Researcher: Which surface of the target, a bacterial regulatory protein, does this nanobody cover?

The target sequence is: MKLPIDTTGMTFLAAGPPEPVLDYESKTPKVDENGAPLHSVQLVALNDGGAEVISVKVAGQPKGVSQGTTVKVAGLVATPWSMGDRSGVAYRADQIEPSQASRSAS

The starting nanobody is: EVQVVESGGGLVQPGGSLRLSCAASGFTPGQILIAMGWYRQAPGNQHERVAIILLDGNTYYPDSVKGRFTISRDNAKNTGYLQMNSLKSEDTAVYYCATYGFVGRRTVESYWGQGTQVTVSS

This is the structural model for those sequences.
Amino acid sequence: MKLPIDTTGMTFLAAGPPEPVLDYESKTPKVDENGAPLHSVQLVALNDGGAEVISVKVAGQPKGVSQGTTVKVAGLVATPWSMGDRSGVAYRADQIEPSQASRSAS
Amino acid sequence: EVQVVESGGGLVQPGGSLRLSCAASGFTPGQILIAMGWYRQAPGNQHERVAIILLDGNTYYPDSVKGRFTISRDNAKNTGYLQMNSLKSEDTAVYYCATYGFVGRRTVESYWGQGTQVTVSS
Repeated sequence: MKLPIDTTGMTFLAAGPPEPVLDYESKTPKVDENGAPLHSVQLVALNDGGAEVISVKVAGQPKGVSQGTTVKVAGLVATPWSMGDRSGVAYRADQIEPSQASRSAS
Repeated sequence: EVQVVESGGGLVQPGGSLRLSCAASGFTPGQILIAMGWYRQAPGNQHERVAIILLDGNTYYPDSVKGRFTISRDNAKNTGYLQMNSLKSEDTAVYYCATYGFVGRRTVESYWGQGTQVTVSS
């Protein structure tokens, strides 16, 4: 079940640069349904005084993103998964890009 | 151990100004302060984030204070400031500084001060 996340009121910054998602055995890049290489970005999500670190997959390589870069995240979706006695949440976004919204404003 | 201390609160008339300071200390070398925010809480209300400044300098404000409040930070001293102008009675609250830092690759910790009272009274 895919759970779209309402990012209104949330603030994101990258915890590091985008990293390629590689196939475990072949060490070749994983690609999306269109053949674009996948990248993973660890993001710090800041809301309501709390902070969480999540890993978000996105197609392509986000440009201009390094540790501490404030980013906009479009189309963030959480997909819960389970496999035997293990479970977790996979995060995917349509786009991650540097935010420019507050650099020129007070 | 990390300590966060707010200062600069007080009593002011409507339309007045105050400047709050947030001093953070006790970080170990190599800890990265990734954000600093100001929150306020009036009696009977939930707390509200009124400003945040991120590591790259980006800032965010809710509509209730946008254009009146300005957050800034001296990265070299882990010190932040909240300039509050055109104060209104509804700005009366205890103001808290929160700082956020990496502890390792996947952990972010928050550190909070004890708060400083701001009272806007006509």

Modeller: It covers a patch of strands and adjoining loops, using its three binding loops, CDR1 to CDR3, and some framework. Residues are numbered sequentially along each chain. Every structure and outcome here is a computed prediction, not a laboratory measurement.

Researcher: What comes of proline in place of the binder's Ile52 and asparagine in place of Leu54 in CDR2, with glycine in place of Arg106 in CDR3?

Modeller: The combination is predicted to impair binding. No reliable pose remains. Leu54 originally rests against target Thr11 and Thr70, while the other two hardly reach the target. Lost packing or a backbone distorted by proline could be responsible.

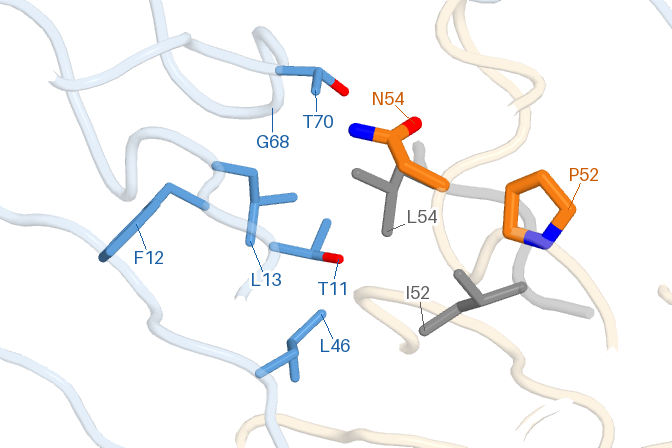
Asparagine in place of Leu54 and proline in place of Ile52, overlaid on the earlier pose near target Thr11, Leu46 and Thr70, with old side chains gray, new ones orange and target residues blue. Only one of the repeated predictions is pictured each time, with dashes for its possible hydrogen bonds; the description keeps to bonds found in a majority of the models.

Researcher: And histidine in place of Tyr61, in CDR2?

Modeller: Predicted binding is about the same, so tyrosine stays. It leans on target Ser106, whereas histidine grazes Ser104, suggesting that this contact with the target's tail matters little.

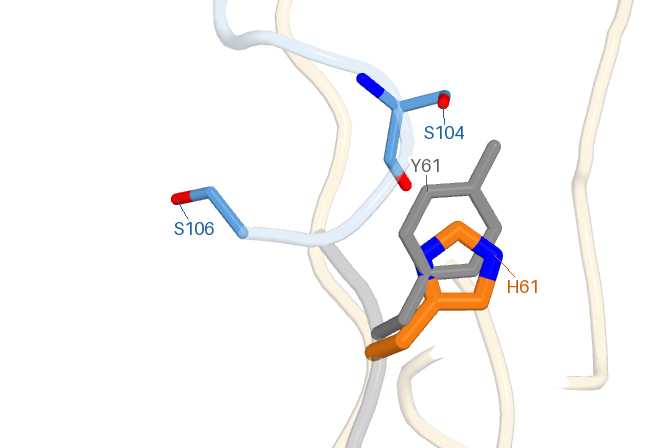
Histidine in place of Tyr61, beside target Ser104 and Ser106.

Researcher: What about tryptophan in place of each of Ala35 in CDR1 and Asp56 and Asn58 in CDR2?

Modeller: The modelled interface deteriorates, and the binder cannot be placed with confidence. Asp56 and Asn58 ordinarily hydrogen-bond to target Thr70, and Ala35 just reaches target Leu46. Three bulky rings probably do not fit there.

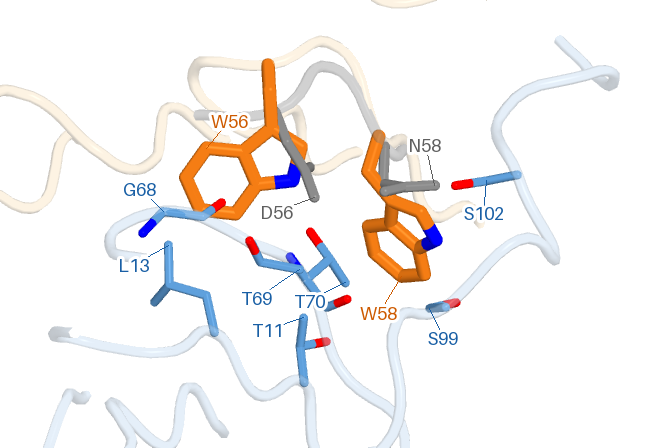
Tryptophan in place of Asp56 and Asn58, overlaid on the earlier pose near target Thr69 and Thr70.

Researcher: Glutamate in place of Thr107, in CDR3?

Modeller: The modelled interface holds level, and the substitution is not kept. Threonine only brushes target Val53 and glutamate finds no lasting partner, so little seems at stake.

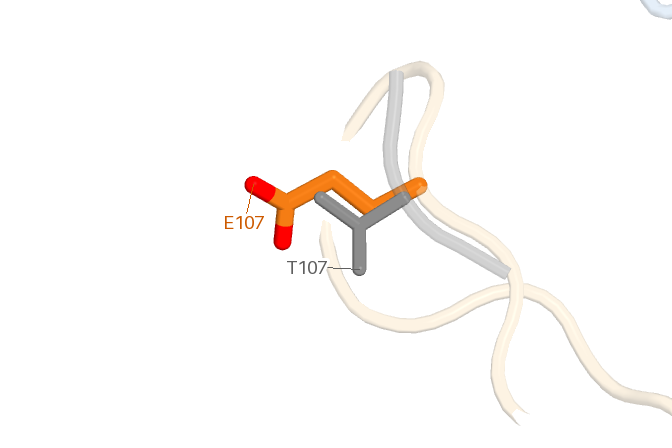
Glutamate in place of Thr107, with no target residue close enough to draw.

Researcher: How does aspartate in place of Phe102, also in CDR3, fare?

Modeller: It is predicted to impair binding. Phenylalanine covers target Ala15 and Val44; with aspartate, no dependable pose emerges. These nonpolar residues probably cannot repay the cost of stripping water from a charge.

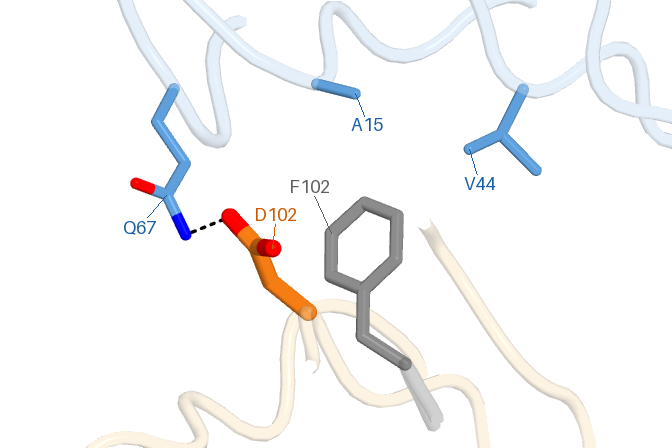
Aspartate in place of Phe102, near target Ala15, Val44 and Gln67.

Researcher: And glutamate in place of Tyr60, in CDR2?

Modeller: This is predicted to improve binding, giving the best design so far. Tyrosine lies against target Thr11 and Thr70 and hydrogen-bonds to Ser99. Glutamate keeps the Thr11 contact and adds a hydrogen bond there. Pairing a carboxylate with threonine apparently outweighs the losses, which include binder Asn58's bond to target Thr70.

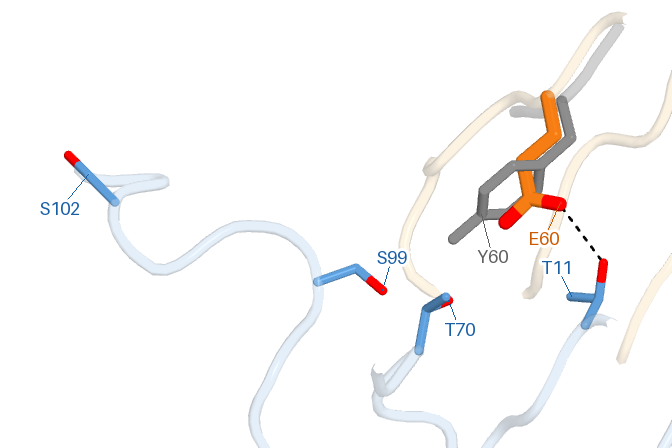
Glutamate in place of Tyr60, near target Thr11, Thr70 and Ser99.

Researcher: With Glu60 carried forward, what about phenylalanine in place of Ala35, plus serine in place of Tyr100 and threonine in place of Ser110 in CDR3?

Modeller: The modelled interface deteriorates. Phe35 gains packing against target Leu13, Val44, Leu46 and Ala51, and Thr110 meets Ala51 too. But serine gives up tyrosine's hold on target Leu46, Gly49 and Ala51, and the binder shifts, losing contacts with target Thr11 and Thr69. The new packing seems insufficient compensation.

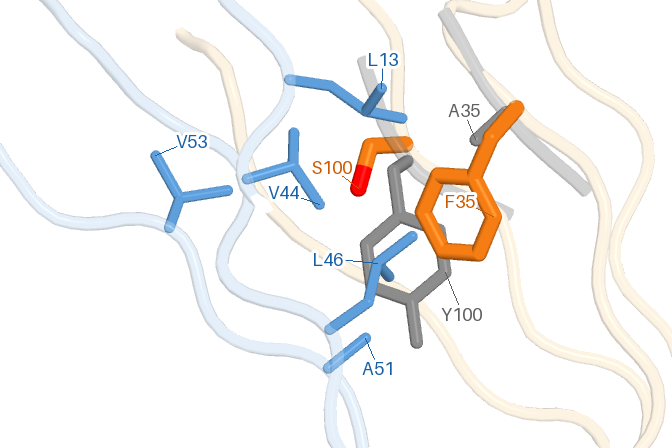
Serine in place of Tyr100 and phenylalanine in place of Ala35, near target Val44, Leu46 and Ala51, with the old binder overlaid on the new pose.

Researcher: What about serine in place of Gly30 in CDR1, with leucine in place of Phe102 and isoleucine in place of Val103 in CDR3?

Modeller: The modelled interface improves greatly, and all three join the best design so far. Leu102 retains target Ala15 and Gln67 but releases Val44, while binder Arg105 settles against target Ala15, Gly16 and Pro17. Positions 30 and 103 make no stable contact before or after. CDR3 may sit better, but no single substitution can take the credit.

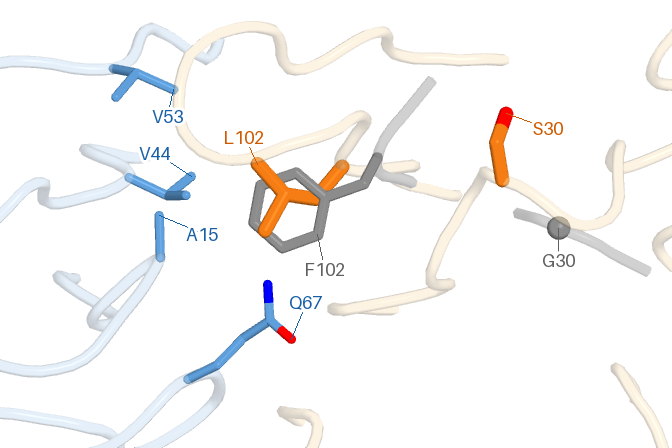
Leucine in place of Phe102 and serine in place of Gly30, with target Ala15, Val44 and Gln67.

Researcher: From there, tyrosine in place of Ile32 in CDR1, isoleucine in place of Asn58 and threonine in place of Glu60?

Modeller: Together they are predicted to impair binding severely. Tyr32 fits more closely against target Gln67, but Ile58 cannot keep asparagine's hydrogen bond to target Gln100, and the shorter Thr60 scarcely reaches target Thr11. Binder Tyr100 also loses its bond to target Gly49. The missing hydrogen bonds are a plausible cause.

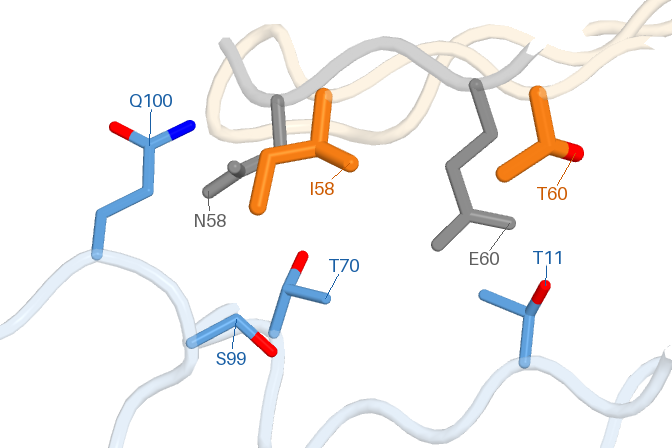
Isoleucine in place of Asn58 and threonine in place of Glu60, near target Thr11, Thr70 and Gln100.

Researcher: Within CDR2, histidine in place of Leu54, glutamate in place of Asp56 and arginine in place of Asn58?

Modeller: The modelled interface deteriorates sharply. His54 hydrogen-bonds to target Thr70 but leaves Thr11, and Arg58 trades target Gln100 for the Ser99 backbone. Glu56 loses aspartate's bonds to the backbone and side chain of target Thr70, suggesting that length matters here even when charge is preserved.

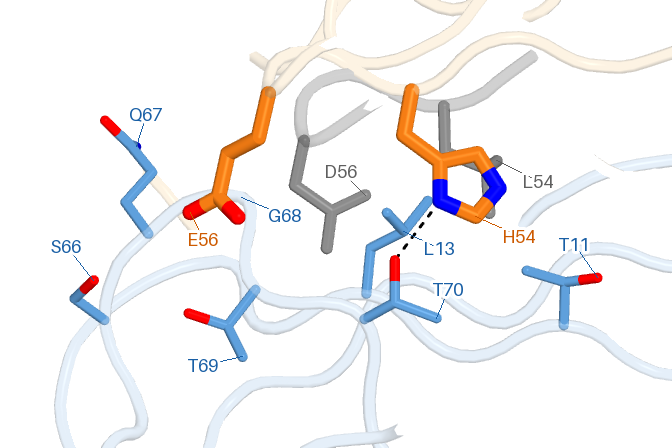
Glutamate in place of Asp56 and histidine in place of Leu54, near target Leu13, Thr69 and Thr70.

Researcher: How about arginine in place of Leu55 in CDR2, histidine in place of Asp56 and tryptophan in place of Tyr100?

Modeller: This trial is predicted to impair binding greatly. Arg55 touches target Gly68 as leucine does, but His56 abandons target Thr69 and Thr70 for Gly68. Trp100 still covers target Leu46 and Ala51, yet lacks tyrosine's bond to the Gly49 backbone. Two polar anchors appear to go at once.

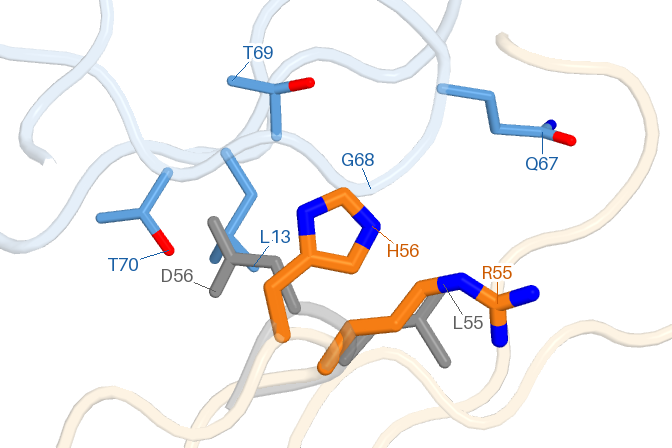
Histidine in place of Asp56 and arginine in place of Leu55, near target Gly68, Thr69 and Thr70.

Researcher: And tyrosine in place of Ile32, serine in place of Leu55 and leucine in place of Tyr100?

Modeller: The modelled interface deteriorates badly. Tyr32 lies against target Gln67 and Gly68, and Ser55 exchanges packing for a hydrogen bond to that glycine's backbone. However, Leu100 keeps only target Ala51, and framework contacts with target Asp48 and Gly49 disappear, which may outweigh those gains.

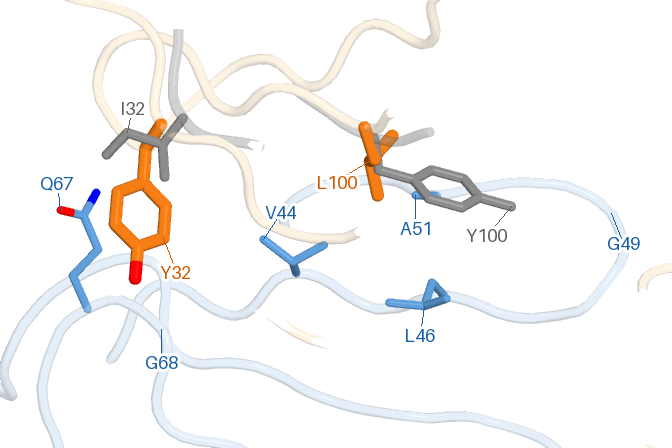
Leucine in place of Tyr100 and tyrosine in place of Ile32, with target Gly49, Ala51, Gln67 and Gly68.

Researcher: What does glutamate in place of Val108, in CDR3, do?

Modeller: It is predicted to impair binding drastically. Valine nestles against target Val44, Ala51, Glu52 and Val53, whereas glutamate yields no convincing pose. A negative charge probably suits neither the nonpolar patch nor its acidic neighbour.

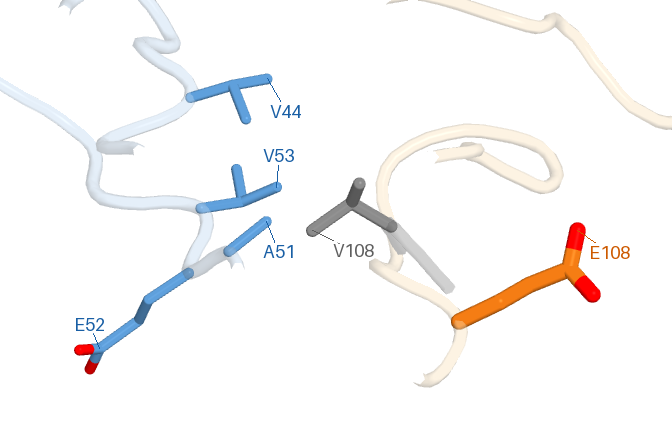
Glutamate in place of Val108, near target Val44, Ala51, Glu52 and Val53.

Researcher: And glutamate in place of Arg106?

Modeller: Predicted binding hardly changes, and arginine stays. Either side chain merely skims target Val53, which probably explains why reversing the charge is tolerated.

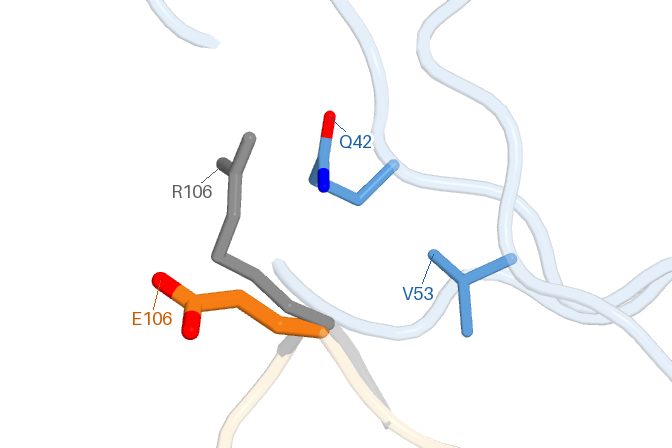
Glutamate in place of Arg106, near target Gln42 and Val53.

Researcher: What about leucine in place of Tyr100 on its own?

Modeller: The modelled interface deteriorates. Leucine retains target Leu46 and Ala51 but has no hydroxyl for the Gly49 backbone. The binder's Tyr39, His47 and Arg49 lose contacts too, although Arg49 gains a salt bridge with target Asp48. Nonpolar packing alone seems inadequate at this position.

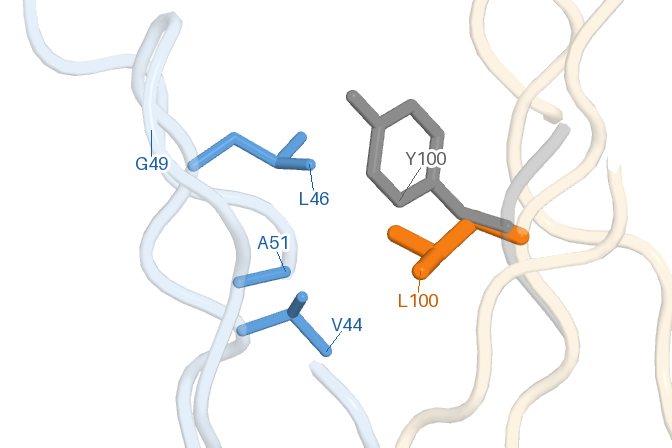
Leucine in place of Tyr100, near target Leu46, Gly49 and Ala51.

Researcher: And leucine in place of Val108?

Modeller: That substitution is predicted to impair binding. Leucine keeps target Val44, Ala51 and Glu52 but misses Val53. Target Gly49 loses its contact with binder Tyr39 and its bond to Tyr100, though backbone hydrogen bonds form elsewhere. The extra bulk may nudge neighbouring residues out of position.

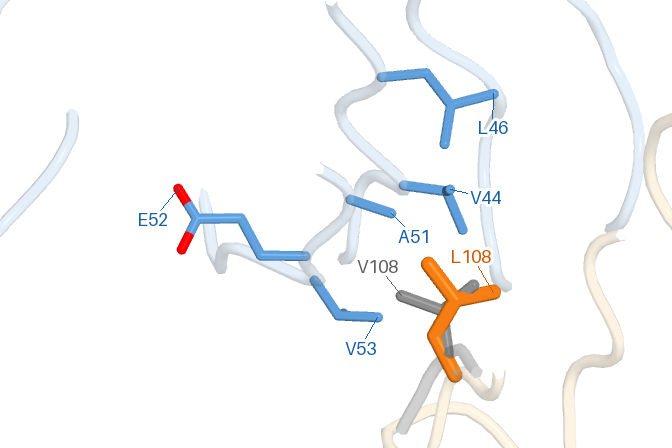
Leucine in place of Val108, near target Val44, Ala51, Glu52 and Val53.

Researcher: What of glutamine in place of Asn58, lysine in place of Tyr100 and phenylalanine in place of Leu102?

Modeller: The modelled interface deteriorates steeply, leaving no trustworthy pose from which to read contacts. Earlier designs accommodate Phe102, so lysine's charge beside target Leu46 and Ala51 is a likelier cause, though the longer Gln58 might also disturb the bond to target Gln100.

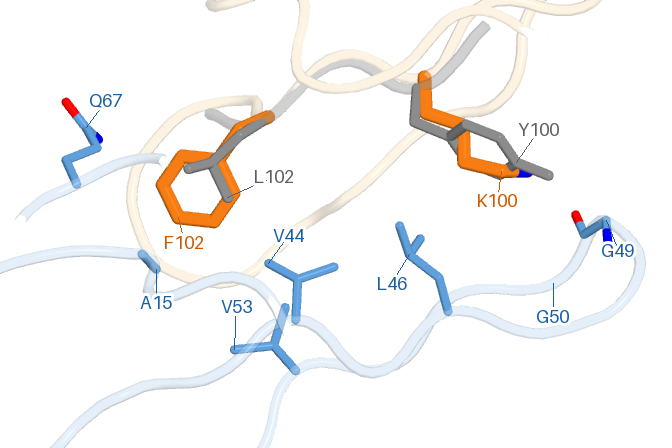
Phenylalanine in place of Leu102 and lysine in place of Tyr100, near target Ala15, Leu46, Gly49 and Gln67.

Researcher: Which design is best overall?

Modeller: The one carrying Ser30, Glu60, Leu102 and Ile103. Its predicted binding is far better than the starting design's, with moderate confidence in the interface.

Its sequence is: EVQVVESGGGLVQPGGSLRLSCAASGFTPSQILIAMGWYRQAPGNQHERVAIILLDGNTEYPDSVKGRFTISRDNAKNTGYLQMNSLKSEDTAVYYCATYGLIGRRTVESYWGQGTQVTVSS

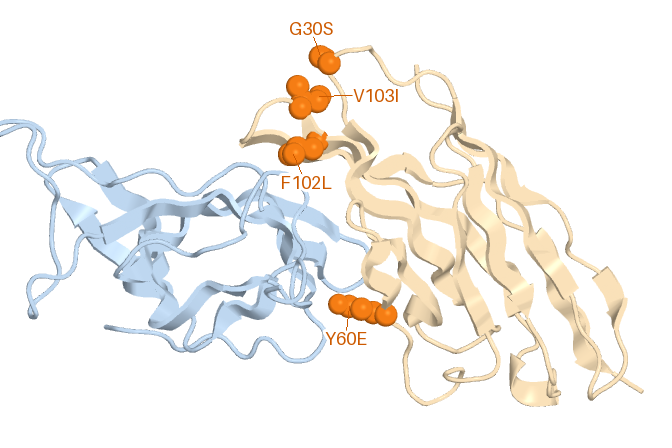
The final complex, with the target pale blue, the binder pale orange and side chains that differ from the start as orange spheres.

Researcher: So what does this target want from a binder?

Modeller: In CDR3, the predictions favor compact, nonpolar valine at 108 against target Val44, Ala51 and Val53, and tyrosine at 100, which both covers target Leu46 and bonds to the Gly49 backbone. They also favor a hydrophobic residue at 102 over target Ala15. In the best design, Arg105 lies alongside and forms a salt bridge with target Glu19.

In CDR2, they favor glutamate at 60 for bonding to target Thr11. Leu54, Asp56 and Asn58 also seem worth keeping around target Thr70, though that evidence comes from combined substitutions. Binder positions 61, 106 and 107 appear tolerant. The predictions argue against acidic residues at 102 or 108, extra bulk at 108, and trading the hydrogen bonds of Asp56 or Tyr100 for packing alone.